Substitutions in a nanobody directed at a Kocuria LSM domain protein

The target is an LSM domain-containing protein from Kocuria, possibly one domain of a longer chain, and the binder is a nanobody (VHH).

Target sequence: MRTLRGLEGAKVMVNLTNGDALVGRLARTGRDYLDLTSAELRSRQDSGSLDGTVIIPAAQIAWVQVVG

Starting binder sequence: QVQLQESGGGLVEAGGSLRLSCLGSGLIDDIFMAGWFRQAPGKEREFVASIFWEDGITNYADSVKGRFTISRDNAKNTVYLQMSSLKPEDTAVYYCAGLFFSDADVWGQGTQVTVSS

Computed backbone of the complex, before any changes:
């Protein structure tokens, strides 16, 4: 089990392998995923808010940045 | 506090291979993710490769897939980037980065890789 010490509740930018990003509050990490709440999609063409908890598989993650 | 130190950079001919190392000093047992980035003169820093520490899942930029391999060695607190089939376009300063459960991102100082044609 992963517990995010010091990162729980942090605002993060999750850069995806397809070039898009998701910005949101890091809720938890699993063995092969991340959960975000209050997530916003950032792409070259569009952005928008996502409702609920967004689950991001590790295979789609390029890098995670703490932004706030 | 964890510090990261890159090594293994240098001059290599196109088509050649090079292995970069990134040694962590301090306690790195709470590392979540490690990665390599690079920055060529006049360009923004770009993602190269990443690895989730616990399960070993790797991801690569399209420009390096099939040529570069990221790995880690828990016993040595070390992250590696094996580079092969090097091209002049791979010339850059390469940075190691780590994301830790207890801290924000930690970055190394960079190591220069120069690929001559």
């Amino acid at each position: 089990m992963r517990t995010l010490r010091g990162l729980e509740g942090a605002k993060v930018m999750v850069n995806l392998t397809n070039g898009d990003a998701l910005v949101g509050r890091l809720a938890r990490t699993g063995r092969d995923y991340l959960d975000l709440t209050s997530a916003e999609l950032r792409s070259r063409q569009d952005s928008g808010s996502l409702d609920g908890t967004v689950i991001i598989p590790a295979a789609q993650i390029a890098w995670v940045q703490v932004v706030g | 506090q964890v510090q990261l130190q890159e090594s293994g950079g240098g001059l290599v001919e196109a088509g050649g291979s090079l292995r970069l190392s990134c040694l962590g000093s301090g306690l790195i047992d709470d590392i979540f993710m490690a990665g390599w980035f690079r920055q060529a003169p006049g360009k923004e820093r770009e993602f190269v490769a990443s690895i989730f520490w616990e399960d070993g899942i790797t991801n690569y930029a399209d420009s390096v897939k099939g040529r570069f391999t990221i790995s880690r060695d828990n016993a040595k607190n070390t992250v590696y980037l094996q580079m092969s089939s090097l091209k002049p376009e791979d010339t850059a300063v390469y940075y190691c980065a780590g994301l830790f459960f207890s801290d924000a991102d930690v970055w190394g100082q960079g190591t220069q890789v120069t690929v001559s044609s």

The target site considered here spans the N-terminal stretch R2–A10, T17, R31, D32, L34, the short helix A58–Q60 and the strand I61–V66. Numbering is sequential along each chain rather than following an antibody scheme, and every substitution is in the binder. No experiments stand behind these structures or binding outcomes; all are predictions.

Trial 1. Here M33→Y in CDR1 lowers predicted binding relative to the starting design, which remains the running best. Neither sequence adopts a reliable pose on the target, so no contact explains the cost of the aromatic ring.

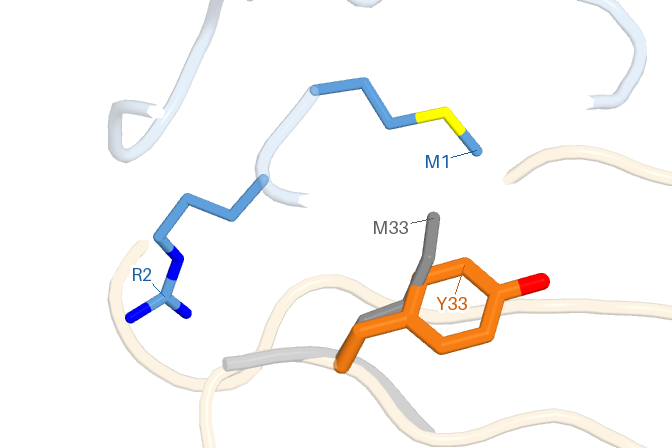
M33→Y near target M1 and R2, with the earlier binder overlaid on the new pose, the old side chain gray, the new one orange and target residues blue. Throughout, dashed lines are the polar contacts of just the one model drawn; some don't hold up in repeat predictions, and the text doesn't count them.

Trial 2. With N59→L in CDR2, the modelled complex seems more loosely bound, and the substitution is dropped. Leucine lacks the hydrogen-bonding amide, but the placement is too uncertain to identify a lost partner.

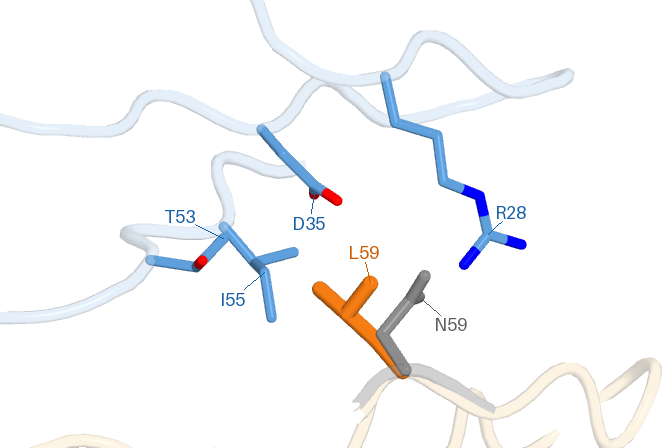
N59→L near target R28, D35, T53 and I55, with the earlier binder overlaid on the new pose.

Trial 3. M33→N renders the modelled binder less sticky toward the target. A small polar side chain thus fails to improve on methionine, as tyrosine did, again without a dependable pose to say why. M33 stays.

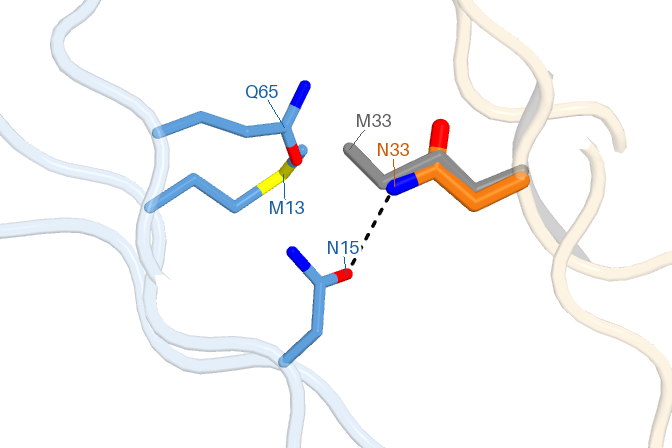
M33→N near target M13, N15 and Q65, with the earlier binder overlaid on the new pose.

Trial 4. Within the binder, A97→F at the base of CDR3 decreases predicted affinity. A methyl group becomes a bulky ring, with unresolved effects on contacts, and alanine is retained.

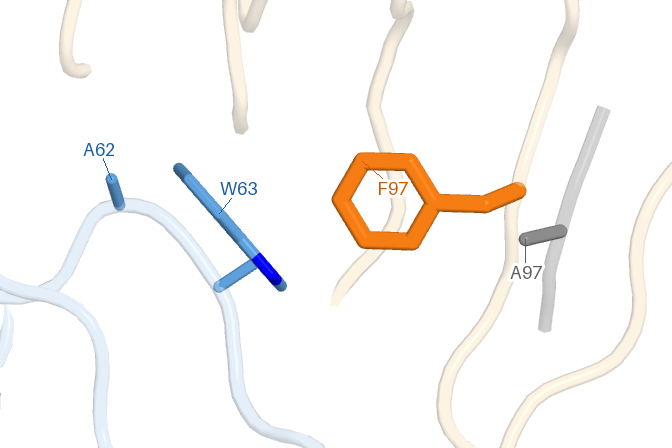
A97→F near target A62 and W63.

Trial 5. I57→F and N59→W in CDR2, with S102→T in CDR3, likely make a looser binder than the running best. The added bulk yields no trustworthy pose, and the three effects cannot be separated. None is kept.

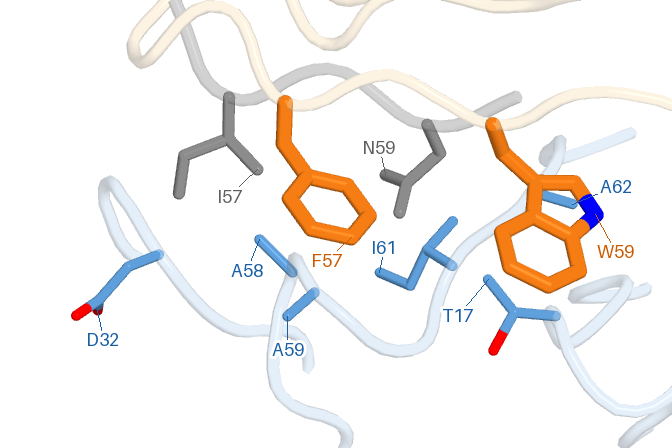
I57→F and N59→W near target T17, D32, A58, A59, I61 and A62.

Trial 6. Introducing G35→S in CDR1 with F101→L and S102→G in CDR3 brings a predicted decline in binding. The pose remains undetermined, leaving the decline unexplained, and the starting design stands.

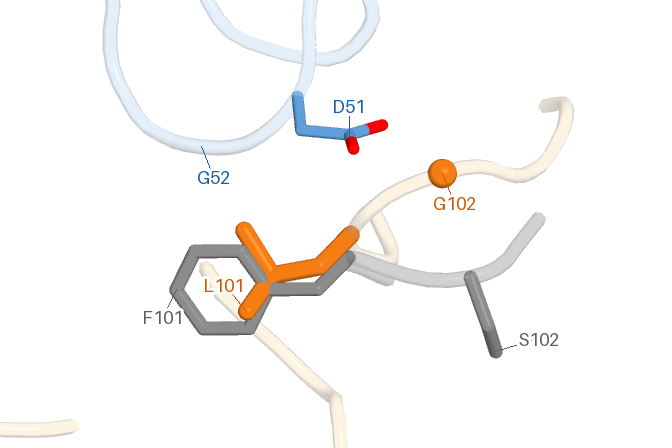
F101→L and S102→G near target D51 and G52, with the earlier binder overlaid on the new pose.

Trial 7. Here D105→G in CDR3 keeps predicted binding about steady. Removing the carboxylate does not settle the binder onto the target, and the substitution is not adopted.

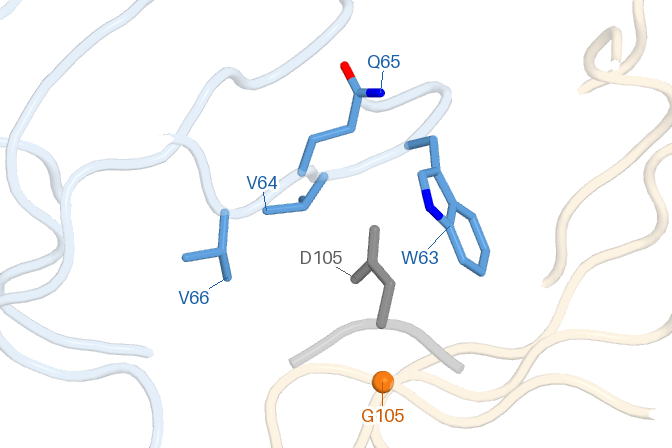
D105→G near target W63, V64, Q65 and V66.

Trial 8. With D55→T in CDR2, the modelled complex seems more tightly bound and becomes the running best. A credible pose emerges, with T55 resting against target R31. The threonine methyl may suit the arginine's aliphatic stem, and losing a negative charge near target D32 may also help.

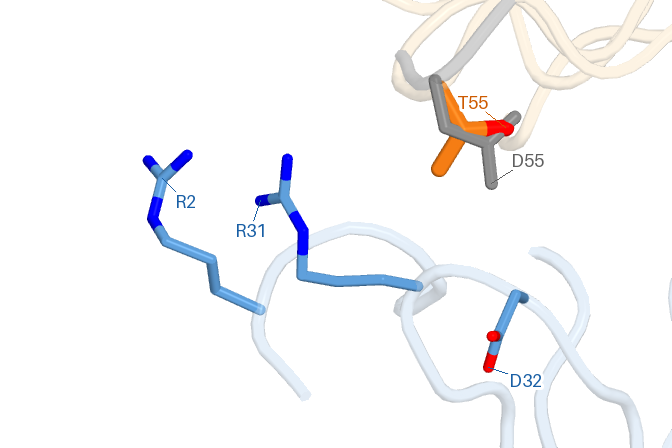
D55→T near target R2, R31 and D32.

Trial 9. A34→Q in CDR1, with D103→R and A104→H in CDR3, renders the modelled binder stickier, and all three are carried forward. D103 only grazed target G6 and L7, whereas R103 hydrogen-bonds to the backbone of target G6 and E8 and packs against G6, L7 and A10. Binder F32 also gains target L7 and V64. Position 34 still just brushes target W63, and position 104 has no persistent contact. Arginine's reach and hydrogen-bond donors plausibly suit the exposed backbone, although its contribution is not isolated.

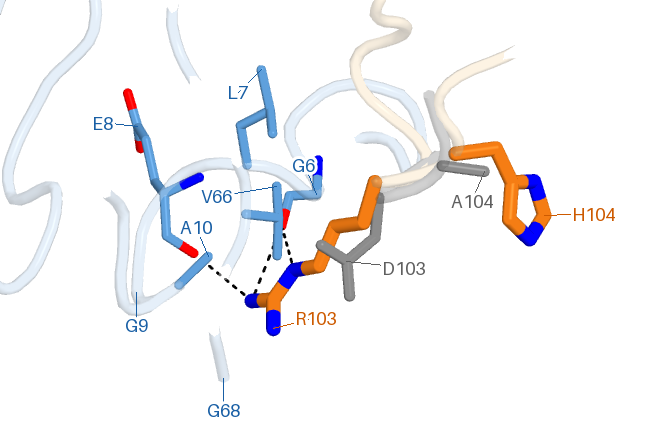
D103→R and A104→H near target G6, L7, E8, A10 and V66.

Trial 10. Within CDR1, F32→L decreases predicted affinity and is discarded. Phenylalanine covers target L7, T29, L34 and V64, while leucine reaches only target L4. Binder F101 also loses its backbone hydrogen bond to target L7, though R103 gains target V66. The broad ring probably fits this largely hydrophobic patch better.

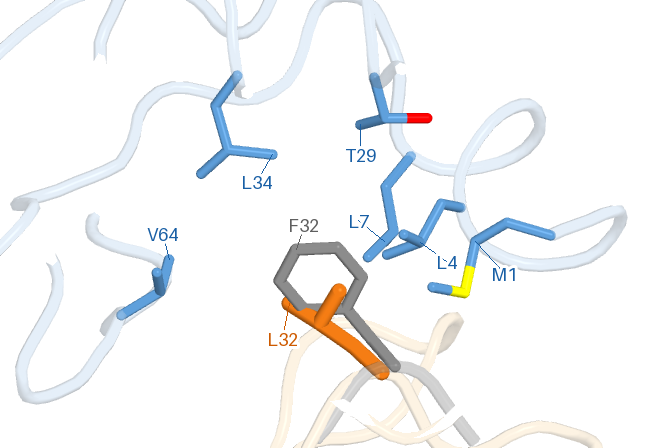
F32→L near target L4, L7, T29, L34 and V64.

Trial 11. S50→R in CDR2 likely makes a far looser binder than the running best. Serine hydrogen-bonds to the backbone of target A62 and lies against target W63; with arginine, no reliable pose survives. A long, charged side chain probably cannot fit so close to the strand, and S50 is retained.

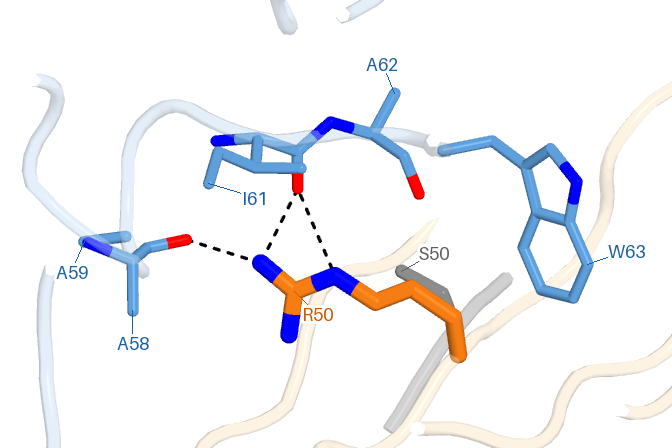
S50→R near target A58, A59, I61, A62 and W63.

Trial 12. Introducing G35→R in CDR1 brings a large predicted decline in binding, so glycine stays. G35 makes only glancing contact with target W63, yet the variant has no dependable pose. Glycine may matter for the room it leaves the tryptophan.

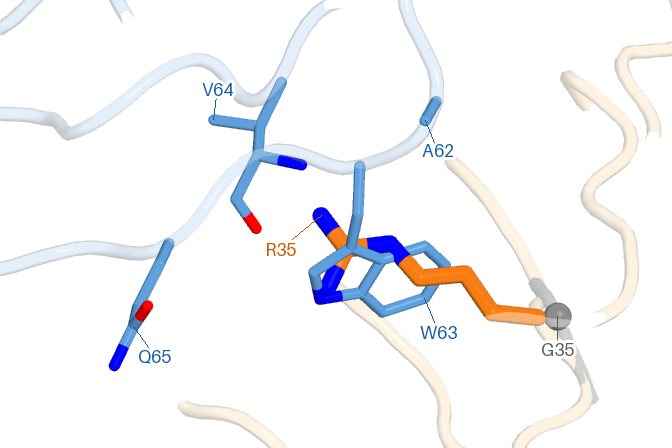
G35→R near target A62, W63, V64 and Q65, with the variant overlaid on the earlier pose.

Trial 13. Here F101→N in CDR3 lowers predicted binding and is not kept. F101 packs against target L7 and T29 and shares a backbone hydrogen bond with L7. Asparagine bonds to the backbone of target G6 and L7 but packs only against G6. Elsewhere, binder F32 gains target L4, and E54 bonds to the backbone of target R2. These additions apparently do not repay the lost hydrophobic cover.

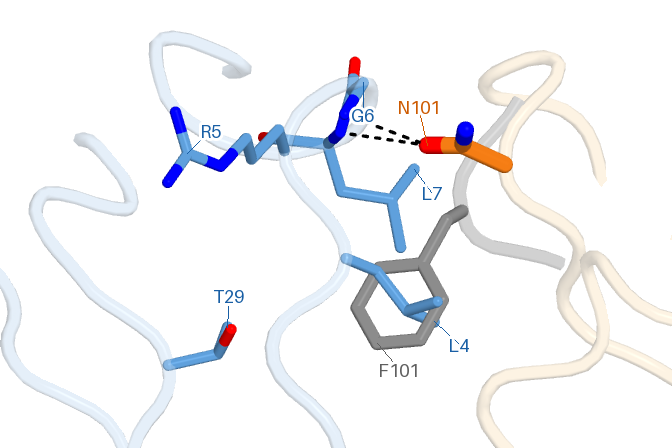
F101→N near target L4, R5, G6, L7 and T29.

Trial 14. With F32→M, S50→N and F100→V, one in each CDR, the modelled complex seems about as tightly bound, and the running best is unchanged. M32 shifts to target R2, T3, L4 and L7. N50 bonds to the backbone of target I61 and A62 but gives up W63, and V100 loses a faint contact with target L7. Binder I28 gains a backbone hydrogen bond and D29 a salt bridge, both with target R2, and F52 gains target L4. Meanwhile binder M33 leaves target V64 and F101 leaves target L7. Gains and losses may roughly cancel.

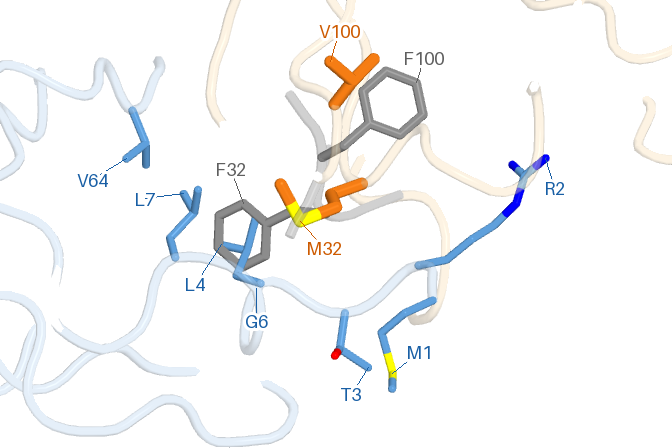
F32→M and F100→V near target R2, T3, L4, L7 and V64.

Trial 15. D29→K, N59→Y and R103→I, one in each CDR, render the modelled binder less sticky, and all are dropped. Position 29 has no lasting contact in either form. N59 bonds to the backbone of target A58 and I61, whereas tyrosine bonds to that of target T17 and packs against T17 and A62. I103 cannot form arginine's hydrogen bonds and merely grazes target V66. Binder F32 loses target L7 and V64, and F101 loses L7, while E54 gains target R31. The lost bonds and packing may both contribute.

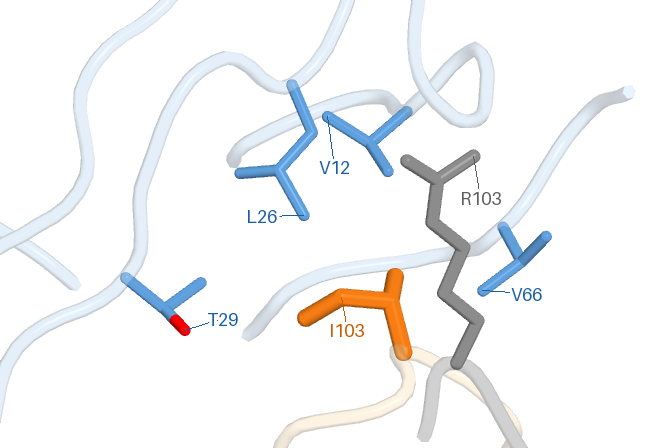
R103→I near target V12, L26, T29 and V66, with the earlier binder overlaid on the new pose.

Trial 16. Within CDR1, D30→E and G35→D together decrease predicted affinity sharply and are rejected. No reliable pose remains. D30 had no persistent target contact, so suspicion falls on aspartate beside target W63, consistent with trial 12, although the pair is not separated.

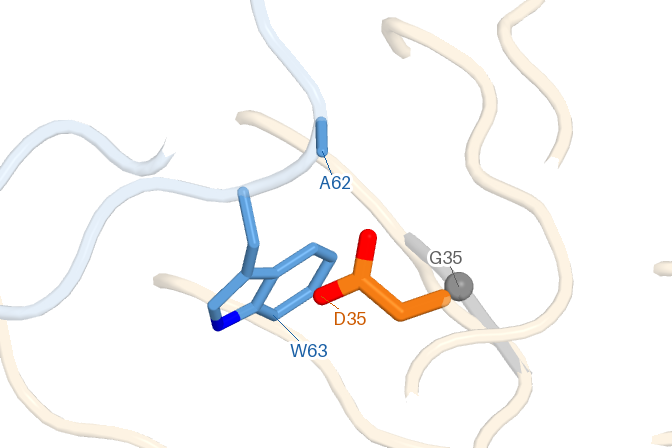
G35→D near target A62 and W63, with the variant overlaid on the earlier pose.

Trial 17. M33→I in CDR1 and F100→T in CDR3 likely make a tighter binder, which becomes the running best. I33 keeps methionine's contact with target W63 but not V64, T100 skims target L7 as phenylalanine did, and binder R103 gains target V66. These small shifts do not clearly explain the gain or single out either substitution.

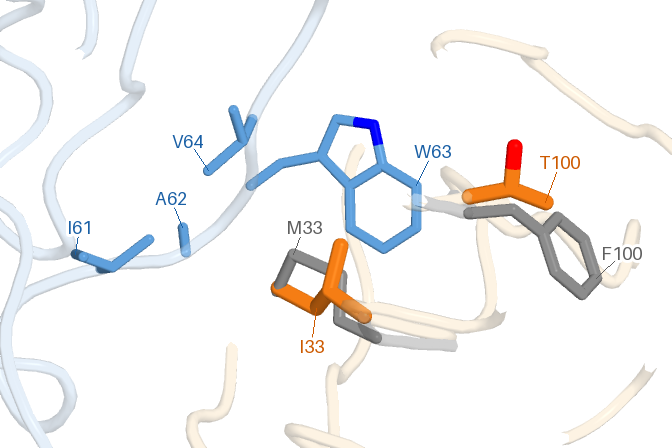
M33→I and F100→T near target I61, A62, W63 and V64.

Trial 18. Introducing I28→V and F32→L in CDR1 brings a predicted decline in binding, and neither is kept. Position 28 has no steady contact either way. L32 retains target L7 but loses T29, L34 and V64, echoing trial 10. Binder N59 loses target A59 and R103 loses target V66. A new salt bridge from binder E54 to target R2, and F101 packing on target T29, apparently do not compensate.

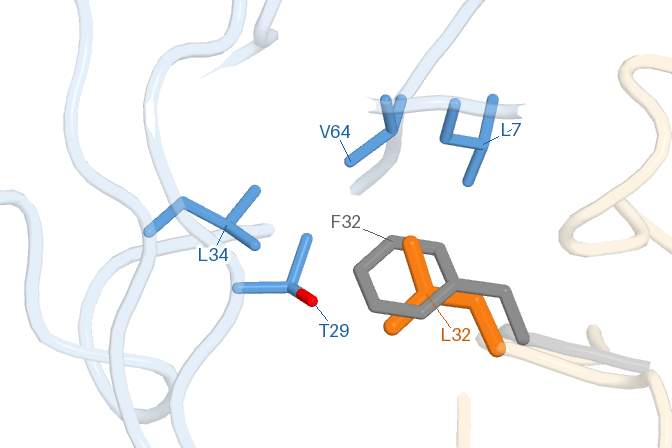
F32→L near target L7, T29, L34 and V64.

Trial 19. Here W53→V in CDR2 raises predicted binding and is carried forward. Tryptophan only brushed target R2, and valine has no persistent contact. However, binder E54 gains a salt bridge with target R2 and D29 a backbone hydrogen bond to target R5, while F32 loses target V64 and R103 loses target V66. Removing the bulky ring may let the target's N-terminus settle against the binder.

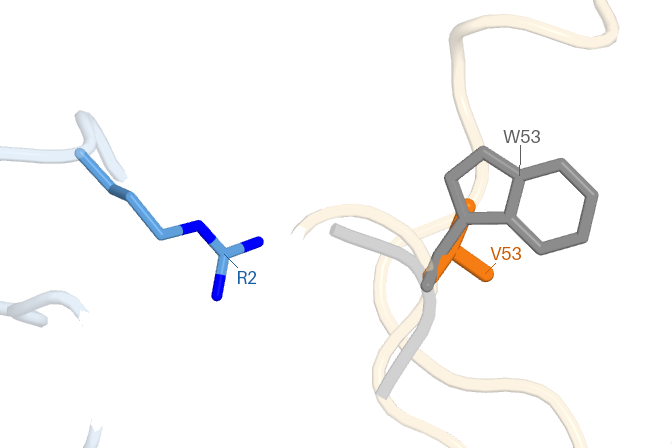
W53→V near target R2.

The best design overall is that of trial 19, carrying M33→I, A34→Q, W53→V, D55→T, F100→T, D103→R and A104→H. It has a confidently modelled interface and is predicted to bind far better than the starting design.

Final binder sequence: QVQLQESGGGLVEAGGSLRLSCLGSGLIDDIFIQGWFRQAPGKEREFVASIFVETGITNYADSVKGRFTISRDNAKNTVYLQMSSLKPEDTAVYYCAGLTFSRHDVWGQGTQVTVSS

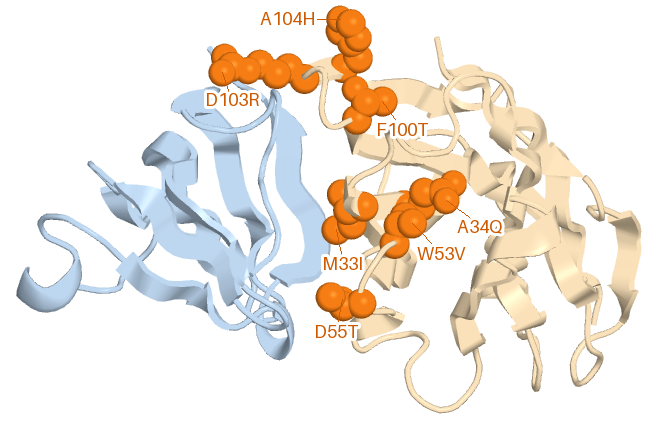
The final complex, with the target pale blue, the binder pale orange and side chains that differ from the start as orange spheres.

The predictions favor a binder that combines hydrophobic cover with hydrogen bonds to the target's backbone. Target W63 is surrounded by binder I33, framework F37, S50 and A97, with framework F47 against target A62. Target L7 is covered by binder F32, L99 and F101, and phenylalanine is favored at both 32 and 101. Backbone bonds come from a small polar residue at binder 50 (to target A62), asparagine at 59 (to target A58 and I61), the main chain of 101 (to target G6 and L7) and arginine at 103 (to target G6 and E8). Near target R2 and R31, the models favor valine over tryptophan at binder 53 and threonine over aspartate at 55, with E54 supplying a salt bridge.

The predictions most strongly disfavor charged replacements for binder G35 and arginine at 50, both beside target W63. They also argue against leucine at 32, asparagine at 101 and, less certainly, bulk at 97 or hydrophobic replacements for N59 and R103.